The target was a DUF6265 domain-containing protein from Flavobacteriaceae.

Target sequence: MIPVIVCIFFGTTIKAQKTKQLGEGDAPAPALLSEITWLEGHWRGEAFGGIAEEIWSPPLGDSMFFSFRLIDDEGVQFYELGHIIQQENSLLLQLKHFSKDLKGWETKDETVDFKLVDKDENAFYFEGFTIERIDKNHINMYVLIDEGDLREETVFSYKKYRP

Starting minibinder sequence: SDDDFEELLEEIEDMLEEMEEALEDEDVSEEEKEVLREYIPELKKILRALNHSKSSPQAYILYFKAKFAFRQMKREVEELREEEEEQ

Structure prediction before any mutation:
């Protein structure tokens, strides 16, 4: 009797890398803010056993403004405020972090900045941070974690929220 | 600020201390200890990464990954305890 061979794929899901980095000396990729207006809306997804929420404004003044919050069973854990702006012929994503009491982490003159590395039909690749349109009601945001000997990508899977 | 980042580190260190103390607790079953042993390496890996970093968006993500892993571990242990109490 021939034994049944059970093929067990040990735990390595090799996912295609979704994030990119800007090469040393490379200029940010050209793009117009009008190309990412599909990001406008109210978005929610599950993250870390809680709810992640992002709200993006329509474009105004060469800017799309956003807020983010992470909520769990203890309430709001933190906020982000930021924007994508037109900077010359490219886009720049900038944000700041705030504790639940609205005290900021970055100093007055400090921001967390992400230059645009690349784009394609459905995705904008900022430095270590990719925004991908899946369809009109679904976007993914991919964040590269590269700390010490740890290198992995985390995904925030957002659905359009209609309050 | 560096103070907020230090608080994140302290929370993860406290989670690990709690888990390691439970491994030595006579009132914790061997099945429960096996759950602890599955989660401890992940939190240690995250803590090591955070100790080599500064405040950043990546640090927030790592902190929440650790917090979520700890909650999952606690849920699995509680489920085992409920099964043990029903016997």
């Amino acid at each position: 009797m021939i034994p049944v061979i059970v093929c067990i794929f040990f735990g390595t899901t090799i996912k295609a890398q979704k994030t990119k980095q800007l090469g040393e000396g490379d200029a940010p990729a050209p793009a117009l803010l009008s190309e990412i207006t599909w990001l406008e809306g109210h978005w929610r997804g599950e993250a870390f056993g809680g709810i992640a929420e992002e709200i993006w404004s329509p474009p105004l003044g060469d800017s799309m403004f956003f807020s983010f919050r992470l909520i769990d069973d203890e309430g709001v854990q933190f906020y982000e405020l930021g924007h994508i702006i037109q900077q010359e012929n490219s886009l720049l994503l900038q944000l700041k972090h705030f504790s639940k009491d609205l005290k900021g982490w970055e100093t007055k003159d400090e921001t967390v900045d992400f230059k645009l590395v690349d784009k394609d039909e459905n995705a904008f690749y900022f430095e270590g941070f990719t925004i991908e349109r899946i369809d009109k009601n679904h976007i993914n945001m991919y964040v590269l974690i590269d700390e010490g000997d740890l290198r992995e990508e985390t995904v925030f899977s957002y659905k359009k929220y209609r309050p | 600020s560096d103070d907020d980042f230090e608080e994140l580190l302290e929370e993860i260190e406290d989670m690990l201390e709690e888990m390691e103390e439970a491994l030595e607790d006579e009132d914790v079953s061997e099945e429960e200890k096996e759950v602890l042993r599955e989660y401890i390496p992940e939190l240690k890996k995250i803590l090591r990464a955070l100790n080599h970093s500064k405040s950043s968006p990546q640090a927030y993500i790592l902190y929440f990954k650790a917090k979520f892993a700890f909650r999952q571990m606690k849920r699995e242990v509680e489920e085992l305890r409920e099964e043990e109490e029903e016997q």

All structures and binding outcomes here were predicted computationally, and none was measured in an assay.

The first mutant changed the binder's second helix, K to E at position 45 and A to R at 49, where the original residues lay against the target's L150 and E147, respectively. Predicted binding was weaker than for the starting design, which remained the reference. No reliable binding mode emerged, so the contacts offered no explanation.

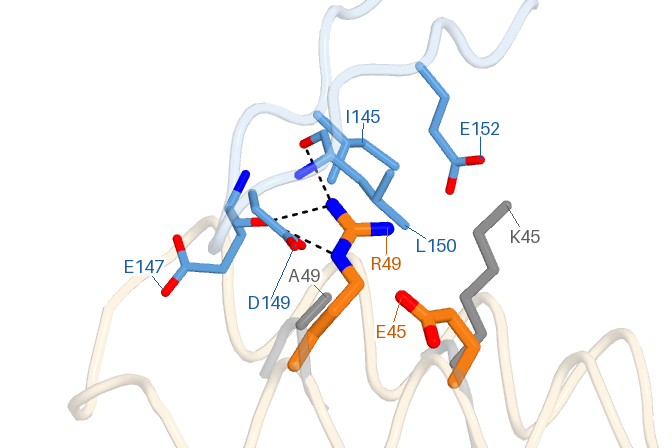
A to R at 49 and K to E at 45 near target E147 and L150, with old side chains gray, new ones orange and target residues blue. Only one of the repeated predictions is pictured each time, with dashes for its possible hydrogen bonds; some don't hold up in repeat predictions, and the text doesn't count them.

The next mutant combined S to D at position 1, H to R at 52, K to E at 65 and K to R at 67. Binder S1 and H52 had contributed little, K65 paired with target E152, and K67 engaged target D72, E74 and Q77. Predicted binding was essentially unchanged, and the reference stood. R67 kept the salt bridges, while R52 formed one with target D149, perhaps offsetting the repulsion between E65 and target E152.

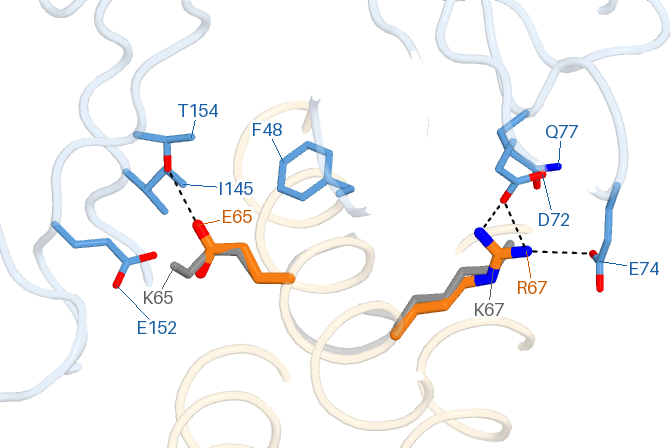
K to E at 65 and K to R at 67, with target D72, E74 and E152.

P to S at position 57 and Y to P at 60 altered the entrance to helix 3, where P57 had touched target H97 and V112, and Y60 target H97 and W105. This mutant was predicted to bind better and became the reference. S57 made a backbone hydrogen bond to target H97, and P60 nestled against target F78, H97 and W105. Removing proline frees a backbone NH, and proline suits a helix's first turn, so either mutation may have helped.

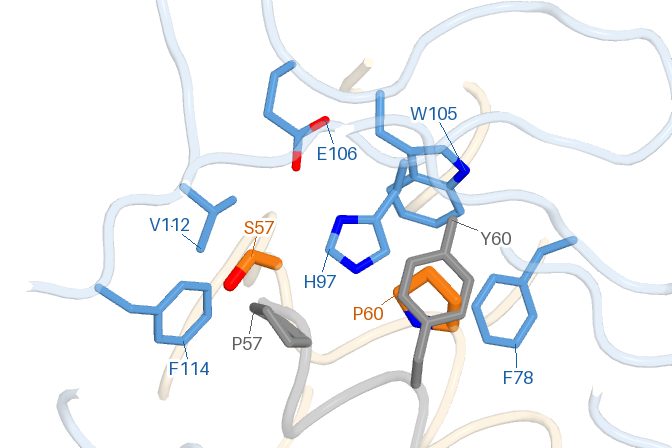
Y to P at 60 and P to S at 57, with target F78, H97 and W105.

In helix 2, R to N at position 48 replaced a salt-bridge partner of target D149, and A to Y at 49 enlarged a residue resting on target E147 and L150. Together they were predicted to impair binding severely. N48 had no lasting contact, and Y49 retained only target E147. Lost charge pairing, crowding or both could have been responsible.

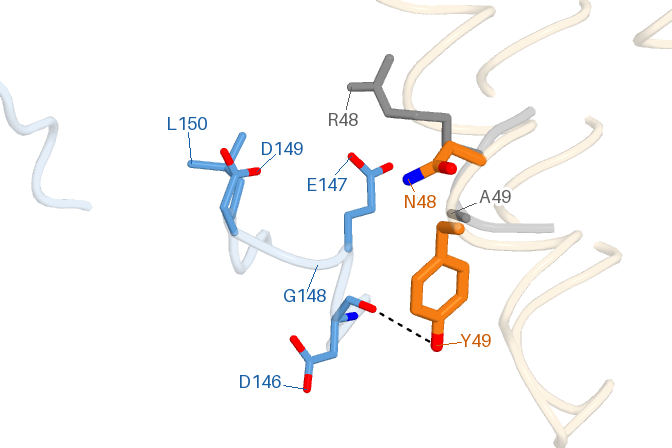
A to Y at 49 and R to N at 48, with target E147, D149 and L150.

Another mutant carried L to Y at position 8, S to G at 53, S to R at 57 and I to V at 61. These sites had contacted, in order, target W105, E147, H97 with V112, and F48 with F156. It underperformed in silico. Most partners survived, although V61 exchanged target F156 for I145 and binder S56 lost its hydrogen bond to target E147. No single cause stood out.

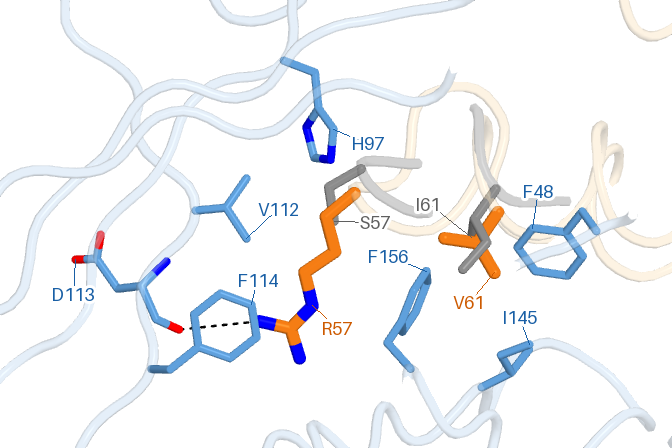
S to R at 57 and I to V at 61, with target F48, H97, V112 and I145.

S to H at position 56 came with L to E at 62, F to L at 64 and F to S at 68. S56 had hydrogen-bonded to target E147, L62 touched target I145 and E147, and both phenylalanines leaned on target F48 and nearby residues. Predicted binding was far weaker. The complex could not be modelled reliably, though making the hydrophobic face of helix 3 more polar was a plausible cause.

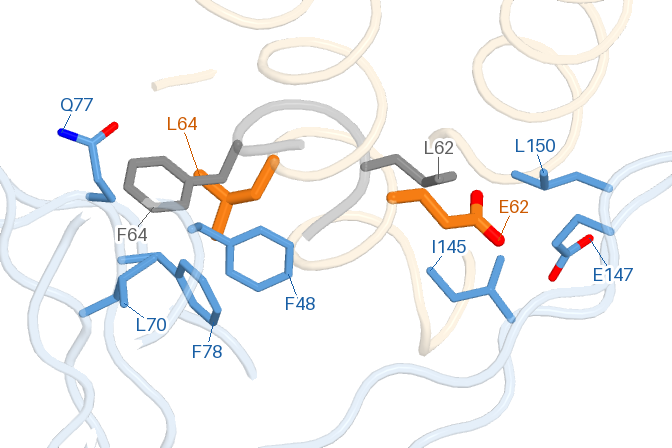
F to L at 64 and L to E at 62, with target F48, L70 and I145.

K to V at position 65 and K to L at 67 replaced the lysines paired with target E152 and with target D72 and E74, respectively. These mutations were predicted to diminish binding. The binder shifted, V65 met target F9 and F48, and L67 found no stable partner. The lysines may have helped orient the helix, although other mutants lost such salt bridges at little predicted cost.

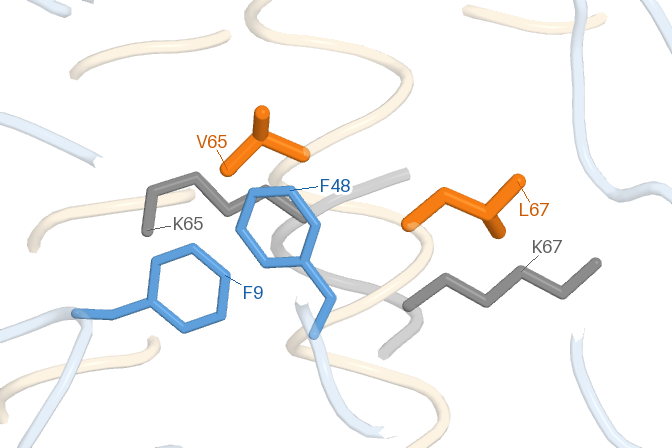
K to V at 65 and K to L at 67, with target F9 and F48 and the old binder laid onto the new pose.

In helix 1, F to A at position 5 and L to N at 8 changed residues that both covered target W105. The mutant was predicted to bind worse. A5 lost contact, while the polar N8 stayed against the ring, suggesting that this tryptophan preferred substantial hydrophobic neighbours.

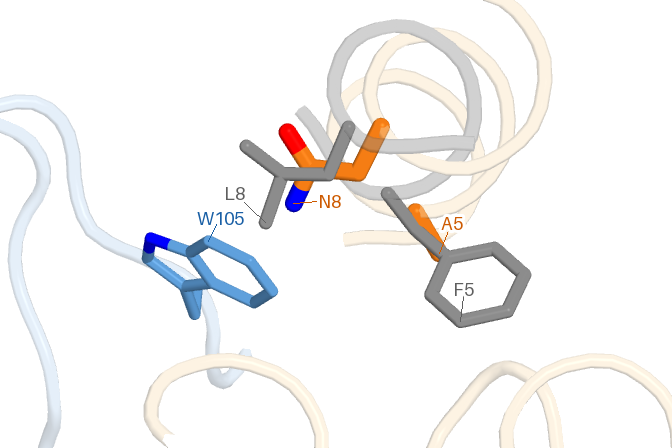
L to N at 8 and F to A at 5, with target W105.

E to V at position 32 lay outside the interface, whereas F to A at 64 shortened a residue touching target F48, L70, D72 and Q77. The pair outperformed the reference in silico and replaced it. V32 remained away from the target, A64 touched only target F48, and binder K45 gained contact with target D149. A smaller residue may have seated helix 3 more comfortably, though an indirect effect of V32 could not be excluded.

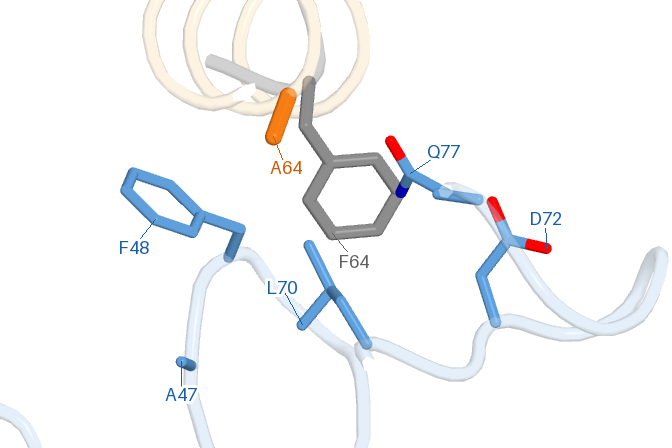
F to A at 64, with target F48, L70, D72 and Q77.

The following mutant joined D to E at position 4, S to A at 53, S to T at 56 and I to M at 61. D4 had contacted target S99 and W105, S53 grazed target E147, S56 hydrogen-bonded to it, and I61 lay on target F48, I145 and F156. Predicted binding was stronger, making this the new reference. T56 now touched target W105, binder S57 gained a hydrogen bond to target E106, and M61 kept target F48 and I145. Better enclosure of the tryptophan may have contributed, but no mutation was tested alone.

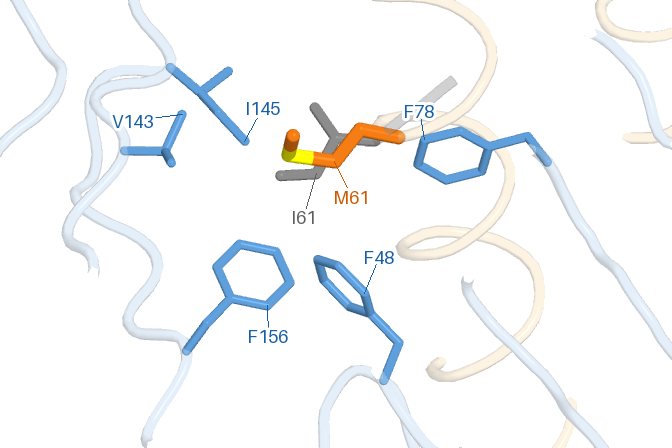
I to M at 61, with target F48, I145 and F156.

M to V at position 61 and A to Y at 64 changed two residues bearing on target F48. The mutant was predicted to bind much worse. V61 kept methionine's partners, but Y64 left target F48 for L70, Q77 and F78, and the binder's loop lost its links to target W105 and E106. The added bulk may have disturbed how the helix sat.

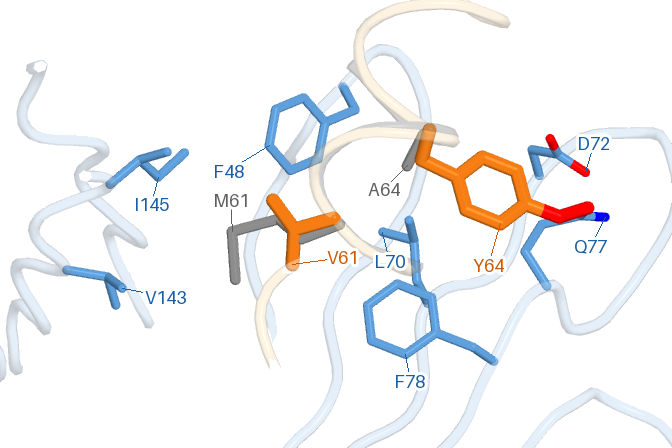
A to Y at 64 and M to V at 61, with target F48, L70, Q77 and F78.

L to I at position 8, beside target W105, accompanied K to R at 45, beside target D149 and L150. Predicted binding hardly moved, and the reference was kept. I8 still covered the tryptophan, while R45 only brushed its partners. Binder K67 lost its salt bridges and R71 its pairing with target E74, suggesting that these were not all essential.

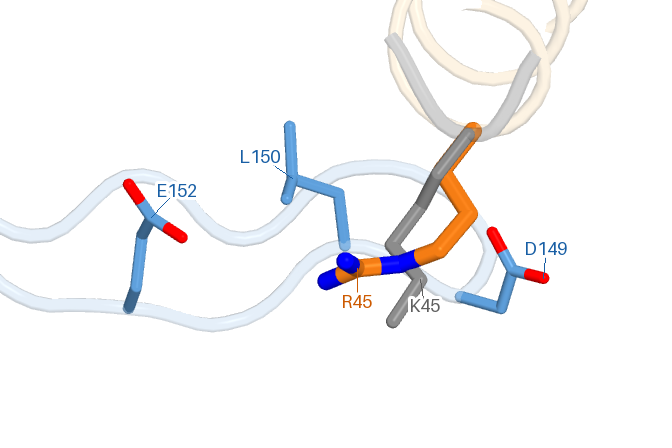
K to R at 45, with target D149 and L150.

S to Y at position 57 replaced a residue hydrogen-bonded to target H97 and E106, and F to S at 68 one lying over target F48 and G49. The combination was predicted to impair binding. Y57 kept the backbone bond but lost target E106. S68 hydrogen-bonded to the backbone of target F48, probably a poor exchange for an aromatic ring.

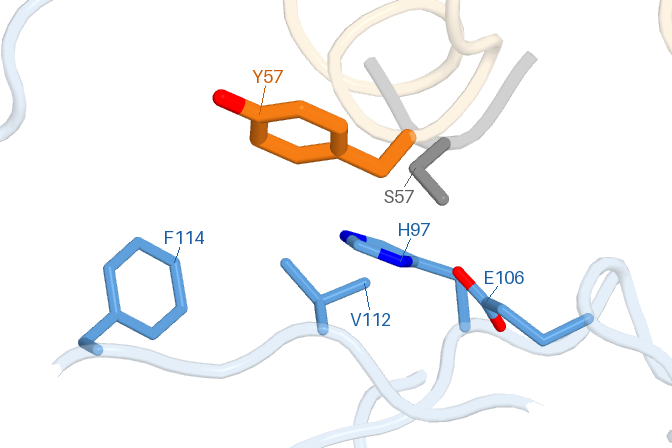
S to Y at 57, with target H97, E106 and V112.

A further mutant comprised F to K at position 5, A to E at 49, P to F at 60 and L to K at 62. F5 and P60 had flanked target W105, A49 touched target E147 and L150, and L62 target I145. Predicted binding was weaker. The binder moved, K5 scarcely reached the tryptophan, and E49 approached the acidic target residues D146 and E152. Repulsion and lost hydrophobic cover may have outweighed K62's new salt bridges to those acids.

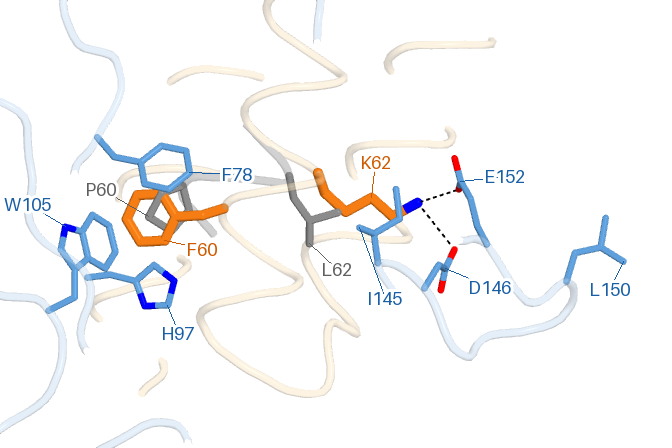
P to F at 60 and L to K at 62, with target W105, I145, D146 and E152.

E to Y at position 4 replaced a residue hydrogen-bonded to target S99 but close to the like-charged D101, while R to G at 71 removed a partner of target D72, D73 and E74. The mutant underperformed in silico. Y4 lay against target K103 and W105, and G71 made no persistent contact. Lost polar bonds and glycine's low helix propensity were both possible causes.

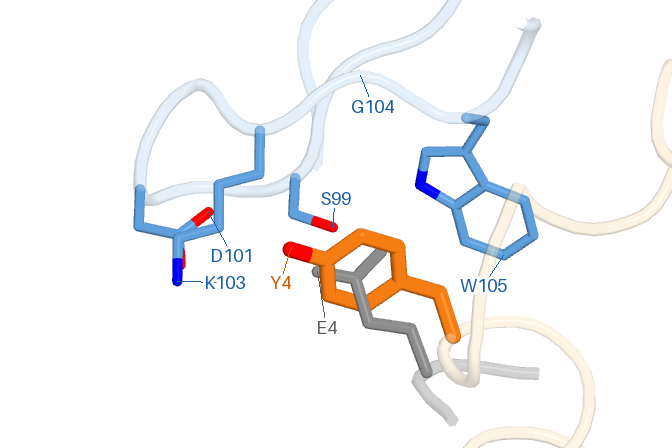
E to Y at 4, with target S99, D101, K103 and W105.

S to G at position 55, L to V at 62, F to Y at 68 and R to K at 71 were made together. S55 had grazed target E110, L62 touched target I145, F68 covered target F48 and G49, and R71 paired with target D72 to E74. The mutations were predicted to diminish binding. In a shifted complex, Y68 kept its partners, but V62 hardly reached target I145, K71 lacked target D72, and binder E4 left target S99 and W105. Small losses may have accumulated.

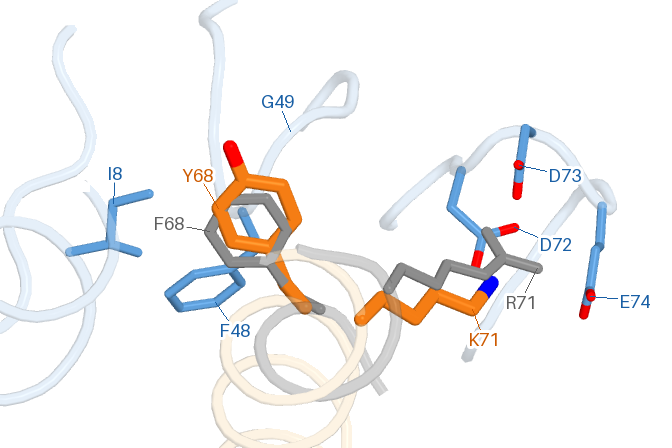
R to K at 71 and F to Y at 68, with target F48, G49, D72, D73 and E74.

Another mutant had A to H at position 49, H to T at 52, A to W at 64 and F to V at 68. A49 had touched target E147 and L150, H52 had no regular partner, and A64 and F68 met target F48. Predicted binding was much weaker. H49 gained hydrogen bonds and W64 spread over target A47, F48, L70 and F78, yet binder S57 lost target H97 and E106. Larger residues may have made local contacts at the expense of the overall fit.

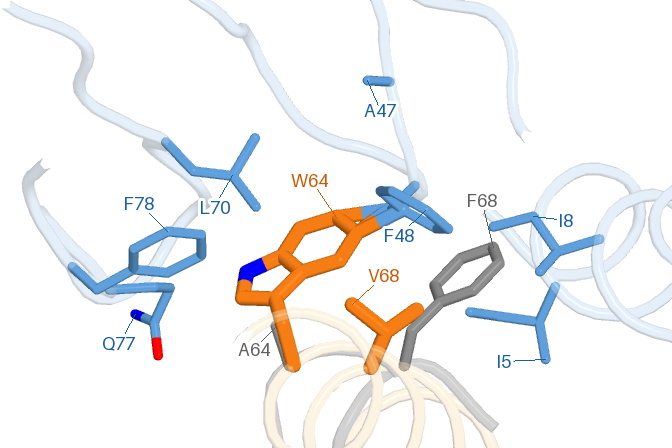
A to W at 64 and F to V at 68, with target A47, F48, L70 and F78.

S to G at position 55, near target E110, was combined with A to K at 64, K to N at 65 and F to L at 68. The latter three sites had all touched target F48, and K65 also paired with target E152. This mutant was predicted to bind far worse. The binder shifted and K64 paired with target E80, but all three sites left target F48, and binder L8 and T56 left target W105. Losing both aromatic anchors probably outweighed the new salt bridge.

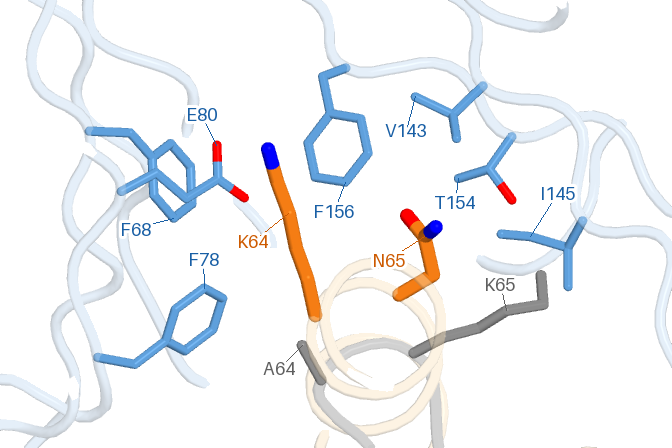
A to K at 64 and K to N at 65, with target F78, E80, I145 and F156 and the old binder laid onto the new pose.

The best design was therefore the reference carrying D to E at position 4, E to V at 32, S to A at 53, S to T at 56, P to S at 57, Y to P at 60, I to M at 61 and F to A at 64. It was predicted to bind far better than the starting design, with a confidently modelled interface.

Final sequence: SDDEFEELLEEIEDMLEEMEEALEDEDVSEEVKEVLREYIPELKKILRALNHAKSTSQAPMLYAKAKFAFRQMKREVEELREEEEEQ

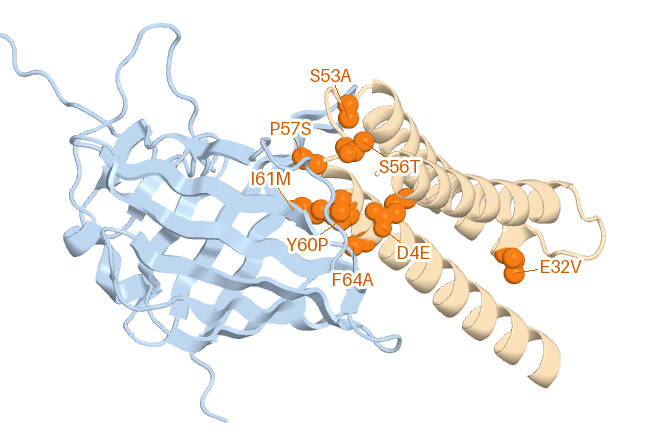
The whole final complex, with the target pale blue, the binder pale orange and side chains differing from the start as orange spheres.

Overall, the predictions favored hydrophobic cover for two aromatic residues of the target. W105 was surrounded by binder F5, leucine or isoleucine at 8, T56, A59 and P60. Target F48 and I145 were met by binder M61, L62, A64 and F68. Serine at binder position 57 supplied hydrogen bonds to target H97 and E106. Around this core, the favored design set basic residues against the target's acids: R48 against D149, K65 against E152, and K67 and R71 against the D72 to E74 stretch, although some of these pairings appeared dispensable.

The predictions favored keeping binder positions 49 and 64 small, since every mutant that enlarged either alanine fared worse. They also argued against polar replacements at 5, 8, 62 and 68, and against removing the positive charge at 48 or 71. Because mutations always came in groups, these preferences remained inferences, and extra contacts alone did not guarantee stronger predicted binding.